Fitting a minibinder to bacterial 3-oxoacyl-[acyl-carrier protein] reductase

This site on bacterial 3-oxoacyl-[acyl-carrier protein] reductase mixes glycine-rich loops, charged side chains and hydrophobic patches. A binder has to cover greasy surface while finding partners for the polar groups it takes away from water.

The target sequence is: MNSFAGKVAIVTGASSGIGEATARILANRGATVVLAARREDDIAAHAGAIRAAGGKASHMRTDVADAGDVEAMVARTVATYGRLDIAVNNAGIGETVVPIVDMADADWDAVIDTNLRGNFLCLKHQARAMLAAGNGGAIVNVGSVNSFLGCAAFAHYCASKSAQIGLTSSASAELAPQGIRVNLVCPGIIDTPLHRRARTKFGDAVYDELIERRIHLKRAGQPDEIARAIAFLASDEASFITGTTLTADGGFHLTL

The starting binder, 64 residues long, is: DDDDDDERNDELAELFMFFRDDDDDEEREFAFDLFIAILRAFFKNYKQLNRFVKQLNKKLKERR

All structures here are computed models, and the binding outcomes are predictions drawn from them, not measurements. Each variant is made from, and compared with, the current lead, meaning the best design so far. Mutations are always in the binder.

Problem: Would Asp33 to Glu and Ala41 to Glu make the binder better?

Solution: Probably, yes, and this variant becomes the current lead. Both positions lie in helix 2. Glu33 keeps the aspartate's hydrogen bonds to target Ser144, Asn146 and Tyr157. Ala41 only grazes target Leu210 and Arg214, whereas Glu41 rests against them and forms salt bridges with target Arg213 and Arg214. That charge pairing plausibly helps, though neither mutation is tested alone.

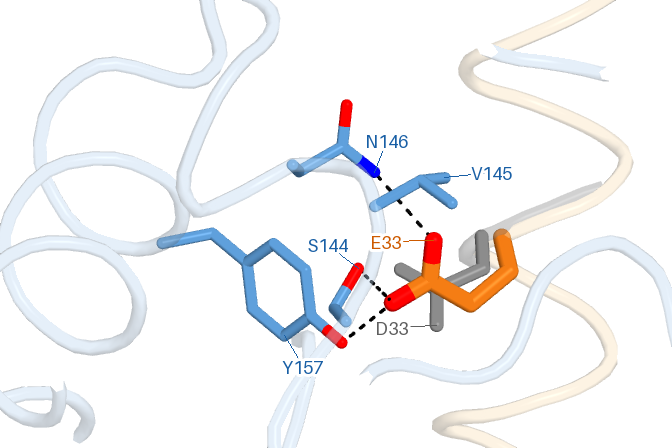
Asp33 to Glu, with the old side chain gray, the new one orange, and target Ser144, Val145, Asn146 and Tyr157 blue. Dashes in these pictures mark polar contacts in a single prediction; a bond that most other predictions lack is treated as absent in the text.

Problem: Do Asp22 to Tyr and Ala31 to Ile strengthen, weaken or preserve binding?

Solution: They weaken it, by this prediction, so the lead stands. In the loop before helix 2, Tyr22 replaces a salt bridge to target Arg197 with a hydrogen bond. Ile31 keeps alanine's contact with target Leu194 and adds His195, but extra packing may not repay the lost charge pair.

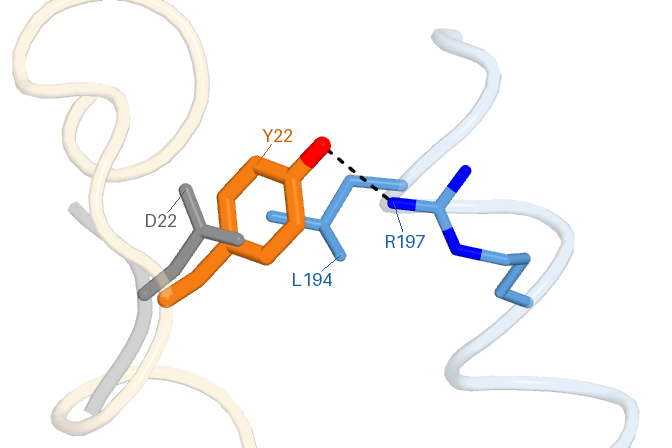
Asp22 to Tyr beside target Leu194 and Arg197.

Problem: What is the binding outcome of Phe16 to Tyr with Ile36 to Met?

Solution: Predicted binding improves, and both mutations are carried forward. In helix 1, Tyr16 still touches target Val97, while its hydroxyl adds a hydrogen bond to the backbone of target Glu95. Flexible Met36 keeps isoleucine's contacts with target Cys151, Phe154 and Tyr157 but leaves Asn146. Either change could be responsible.

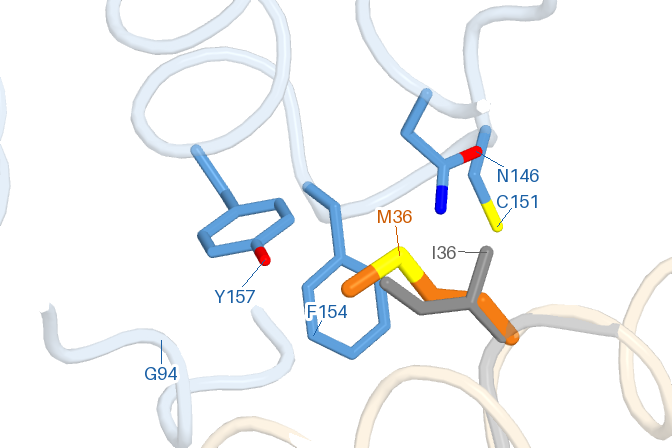
Ile36 to Met among target Asn146, Cys151, Phe154 and Tyr157.

Problem: After Asp25 to Lys, Leu34 to Phe and Arg40 to Gln, does binding go down?

Solution: Yes, predicted binding goes down, and none is kept. At the start of helix 2, Lys25 puts a positive charge beside target Arg38, where aspartate makes a salt bridge, so repulsion may contribute. Phe34 adds contact with target Leu210, while Gln40 keeps arginine's hydrogen bonds but loses touch with target Leu149.

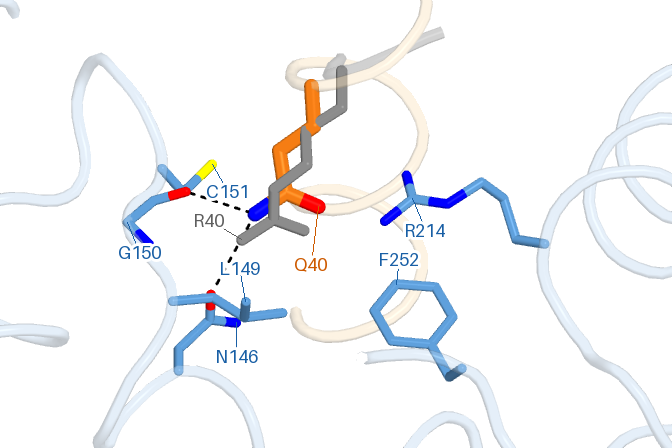
Arg40 to Gln near target Asn146, Leu149, Gly150 and Cys151.

Problem: Is the binder improved by Ala31 to Arg and Ala37 to Ser?

Solution: It appears not; predicted binding worsens greatly, and the lead stays. Ala31 sits against target Leu194, and Ala37 against target Leu210 and Phe252. The variant cannot be placed reliably on the target, so its contacts are unknown. A bulky charge and a hydroxyl may suit these greasy surfaces poorly.

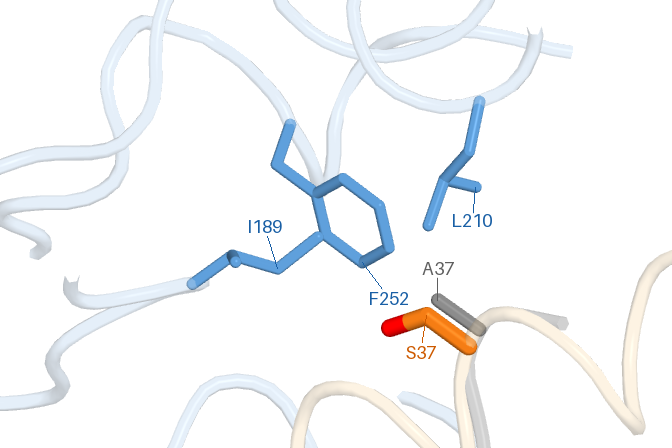
Ala37 to Ser with target Ile189, Leu210 and Phe252.

Problem: Would Glu26 to Leu and Arg40 to Met make the binder better?

Solution: Probably not; it looks worse and is set aside. Both new side chains keep the old packing but give up the hydrogen bonds: those of Glu26 to target Ala14 and Ser15, and those of Arg40 to target Asn146 and the Gly150 backbone. Binder Glu33 also loses its bond to target Asn146.

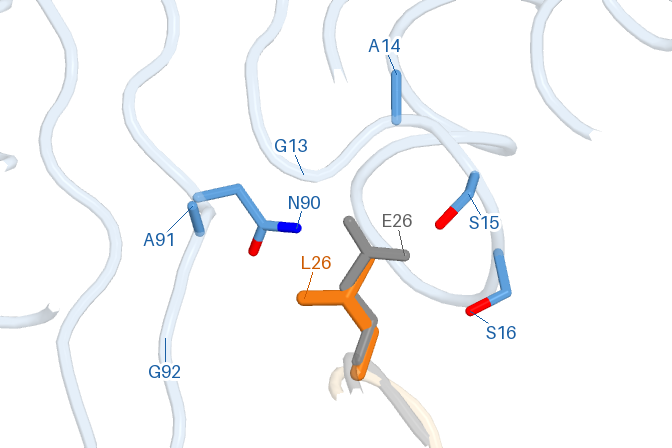
Glu26 to Leu beside target Gly13, Ala14 and Ser15.

Problem: What is the best estimate for Glu26 to Val with Glu27 to Val: stronger, weaker or preserved binding?

Solution: Weaker, by this prediction, so both glutamates stay. Val26 touches only target Gly13, and Val27 only target Leu194. Hydrogen bonds to target Ala14, Ser15 and the Leu194 backbone disappear, and valine's poor fit to helices may add to the cost.

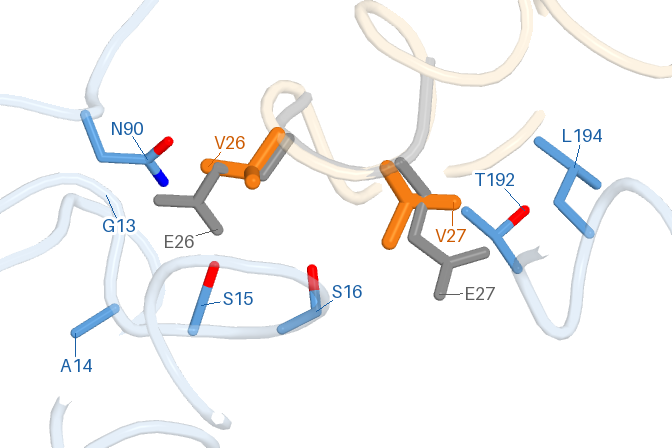
Glu26 to Val and Glu27 to Val near target Gly13, Ser15, Thr192 and Leu194.

Problem: How would you characterise binding after Asp24 to Tyr, Phe32 to Val and Leu34 to Phe?

Solution: Predicted binding is severely impaired, and the lead is unchanged. In the loop, Tyr24 trades a hydrogen bond with target Ser16 for one with Asp42, removing a like-charge pairing. Phe34 again reaches target Leu210, but the smaller Val32 loses target Glu95. Backbone hydrogen bonds from binder Asp23 to target Arg39 and binder Phe30 to target His195 also vanish. These mixed changes do not clearly explain so large a drop.

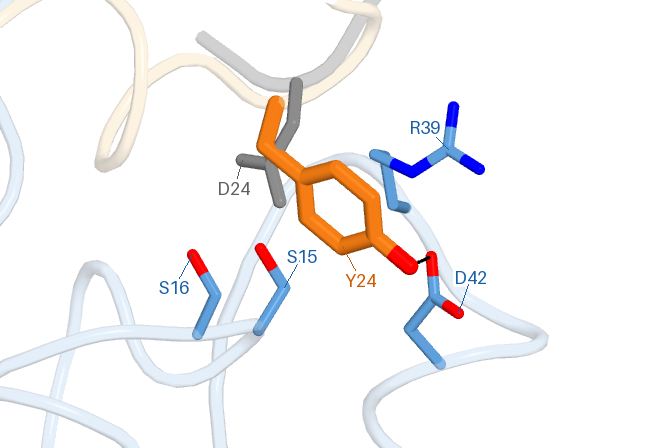
Asp24 to Tyr among target Ser15, Ser16, Arg39 and Asp42.

Problem: Does binding fall after Glu26 to Arg and Glu29 to Ile?

Solution: Yes, it is predicted to fall steeply, and neither is kept. Arg26 pairs with target Asp42 but approaches the positive target Arg39. Ile29 loses glutamate's salt bridge to target Lys161 and hydrogen bond to target Tyr157, possibly leaving those groups without partners.

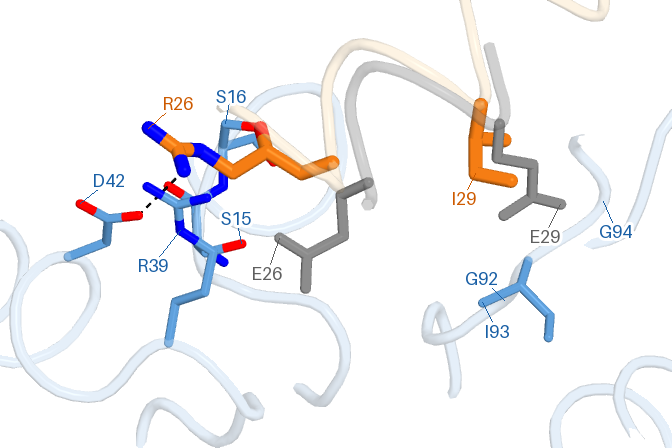
Glu26 to Arg and Glu29 to Ile near target Ser15, Arg39, Asp42, Gly92 and Ile93.

Problem: Is the binder improved by Phe18 to Tyr, Glu26 to His and Arg40 to Met?

Solution: It appears not; modelled binding worsens, and the lead holds. Tyr18 in helix 1 covers the same target residues as phenylalanine, including Leu194 and Phe202. His26 and Met40 lack their predecessors' hydrogen bonds, and binder Glu33 again loses its bond to target Asn146. These polar losses are a plausible cause.

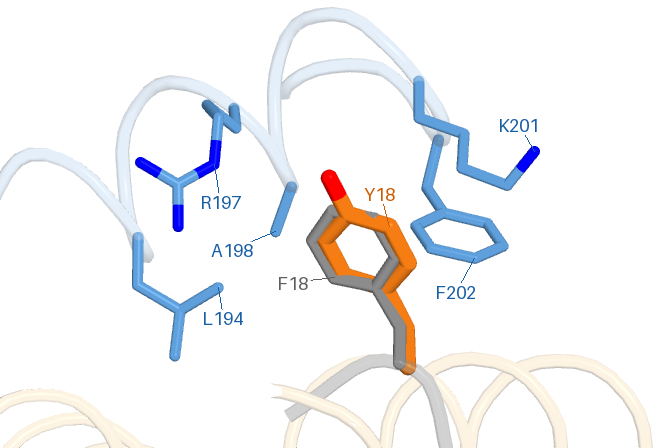
Phe18 to Tyr with target Leu194, Arg197, Ala198, Lys201 and Phe202.

Problem: Would Phe32 to Tyr and Arg40 to Lys make a better binder?

Solution: Probably not; the variant looks worse and is dropped. Tyr32 loses contact with target Phe154. Lys40 preserves the charge and hydrogen bonds but no longer reaches target Leu149. Even conservative mutations seem able to cost useful packing.

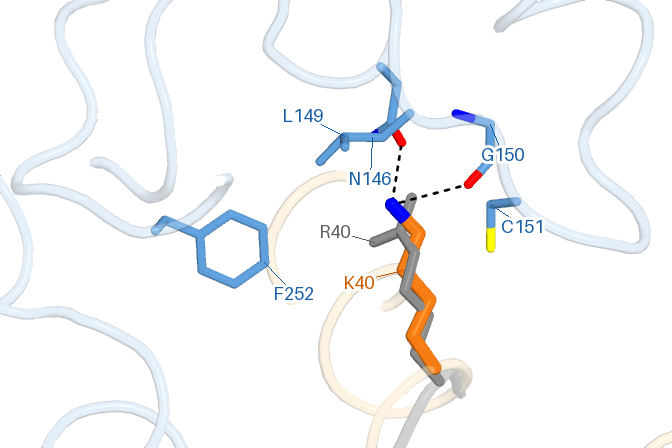
Arg40 to Lys near target Asn146, Leu149, Gly150 and Cys151.

Problem: Should Phe35 to Ala with Met36 to His strengthen, weaken or preserve binding?

Solution: They weaken it greatly, by this prediction, and the lead remains. Phe35 lies against target Val97 and Phe154, whereas alanine makes no lasting contact. His36 keeps methionine's neighbours and adds a hydrogen bond to target Asn146, which apparently cannot make up for a less hydrophobic helix face.

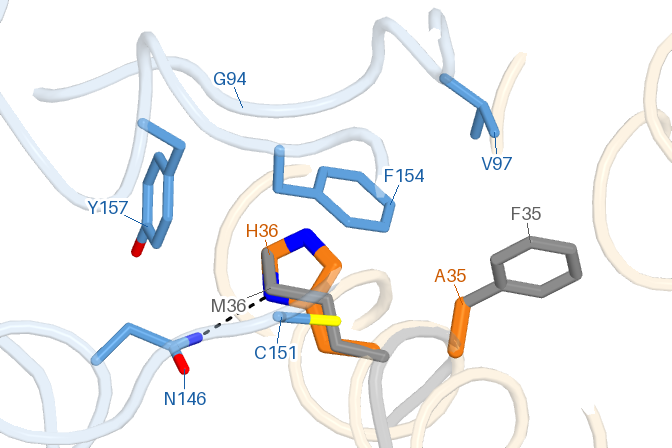
Met36 to His and Phe35 to Ala with target Val97, Asn146, Phe154 and Tyr157.

Problem: What binding outcome follows Leu34 to Asn and Met36 to Phe?

Solution: Binding is severely impaired in the model, so neither is kept. Asn34 gains hydrogen bonds to target His195 and the Ile190 backbone but loses Tyr207. Phe36 leaves target Tyr157 for Val97 and Ala153. Nearby, binder Phe30 and Glu33 lose hydrogen bonds and binder Phe35 loses target Val97, suggesting a disturbed fit along helix 2.

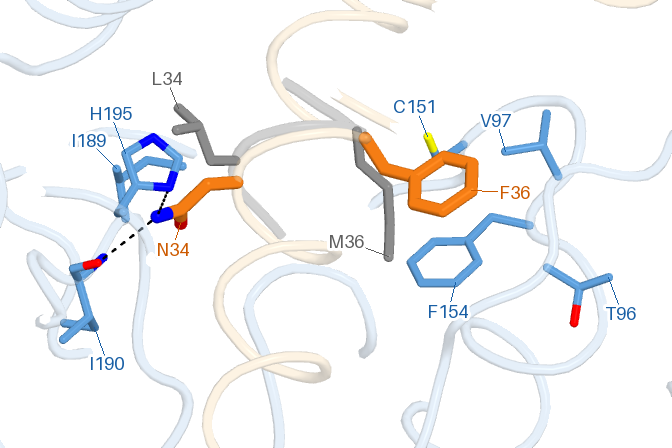
Met36 to Phe and Leu34 to Asn near target Val97, Phe154, Ile189, Ile190 and His195.

Problem: With Leu34 to His and Met36 to Phe, does binding go down?

Solution: Yes, predicted binding goes down, and the lead stands. Phe36 shifts as before, while His34 bonds to target His195 and loses Tyr207. Binder Leu12 and Ile38 now touch that tyrosine, which may explain why the setback is smaller than with Asn34.

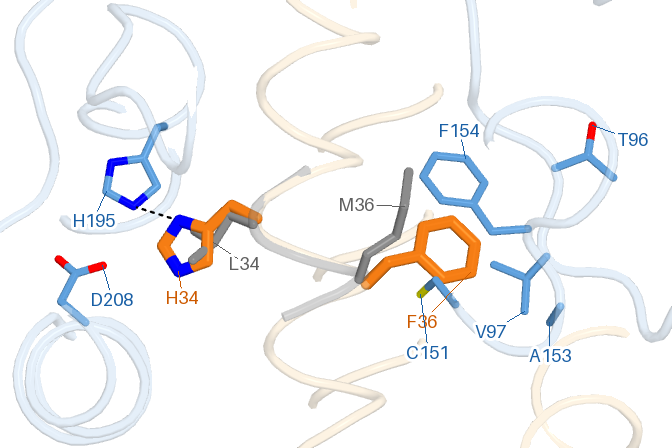
Met36 to Phe and Leu34 to His near target Val97, Ala153, Phe154 and His195.

Problem: Is the binder improved by Phe30 to Ser and Val53 to Ile?

Solution: In the model it appears so, and this becomes the current lead. Ser30 gives up the ring's contact with target Ile18, keeps its backbone bond to target His195, and adds side-chain hydrogen bonds to His195 and the target Ile190 backbone. In helix 3, Ile53 retains target Pro99 and also reaches Val97. Both polar matching and added packing may contribute.

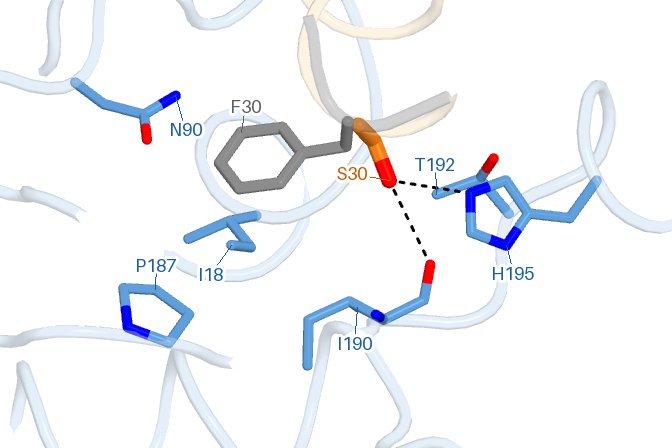
Phe30 to Ser among target Ile18, Ile190, Thr192 and His195.

Problem: Do you expect Glu14 to Phe and Glu26 to Arg to strengthen, weaken or preserve binding?

Solution: They weaken it sharply, by this prediction, and are discarded. Position 14 in helix 1 touches target Phe202 either way. Arg26 exchanges the hydrogen bond to target Ser15 for bonds to Asn90, and binder Ser30 loses its side-chain bond to target His195. A long cation may fit poorly where glutamate sits.

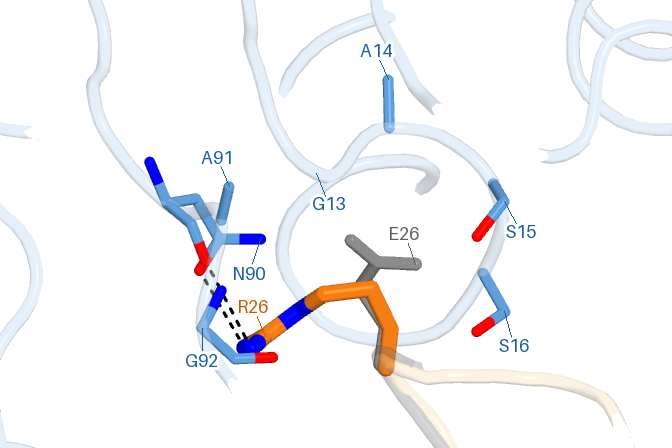
Glu26 to Arg beside target Gly13, Ser15 and Asn90.

Problem: How would you characterise binding with Asp22 to Pro and Arg28 to Asp?

Solution: Predicted binding is greatly impaired, so the lead stays. Pro22 forfeits the salt bridge to target Arg197, and Asp28 the one to target Glu95, now merely brushing the surface. Binder Arg20 picks up target Glu95, but binder Asp24 loses its bonds to target Ser15 and Ser16, perhaps because proline reshapes the loop.

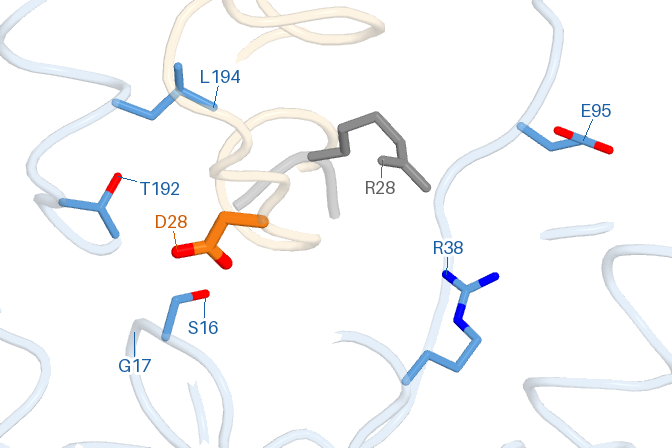
Arg28 to Asp with target Ser16, Arg38, Glu95 and Leu194.

Problem: Does binding drop after Phe32 to Met, Phe43 to Ile and Asn50 to Arg?

Solution: No, predicted binding rises instead, and all are kept. Met32 retains target Glu95 and Phe154 and adds Gly94. In helix 3, Arg50 forms a salt bridge with target Asp102 where asparagine has no lasting partner, and binder Leu49 gains target Pro99. Loop position 43 has no stable target contact either way. The individual contributions cannot be separated.

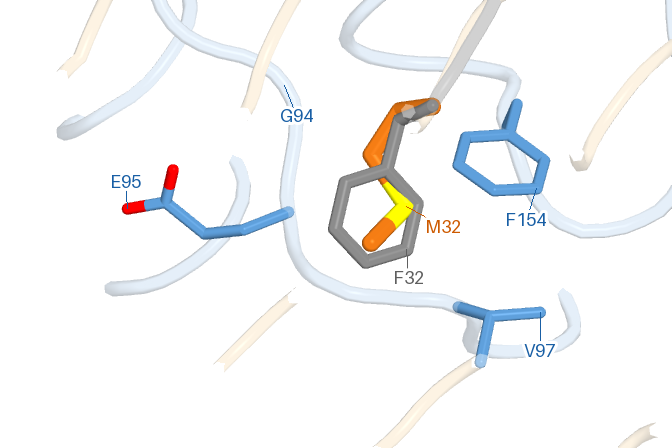
Phe32 to Met among target Gly94, Glu95, Val97 and Phe154.

This last variant is the best overall, with a confidently modelled interface and far better predicted binding than the start. Its sequence is: DDDDDDERNDELAELYMFFRDDDDDEERESAMELFMAILREFIKNYKQLRRFIKQLNKKLKERR

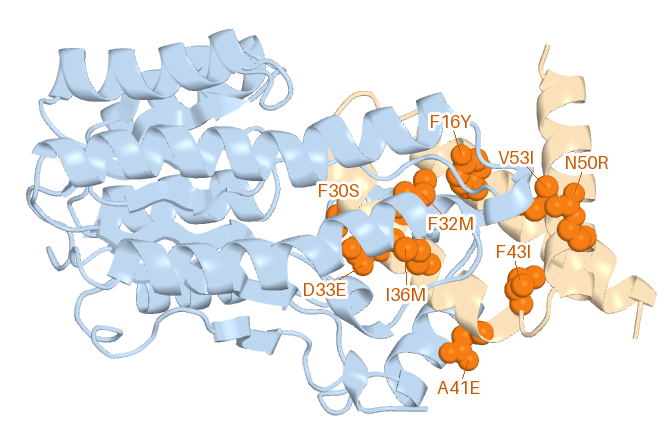
The final complex, with the target pale blue, the binder pale orange, and side chains that differ from the start as orange spheres.

The predictions favor a binder whose helix 2 carries most of the interface, with polar groups matched to specific partners. They favor glutamate at binder positions 26 (to target Ser15), 27 (to the target Leu194 backbone), 29 (to target Tyr157 and Lys161), 33 (to target Ser144, Asn146 and Tyr157) and 41 (to target Arg213 and Arg214). A small hydroxyl suits position 30, and arginine suits 40. Binder Asp22, Asp25, Arg28 and Arg50 each meet an opposite charge.

For packing, the models favor methionine at 32 and 36 and phenylalanine at 35 around target Phe154, with leucine at 34 and alanine at 31 and 37. The flanking helices add aromatic rings at 16, 18 and 19 and isoleucine at 53.

The predictions disfavor reversing paired charges, replacing hydrogen-bonding glutamates with hydrophobic residues, and putting polar side chains at 31, 34, 36 or 37. Because every variant combines mutations, each single-position preference remains an inference.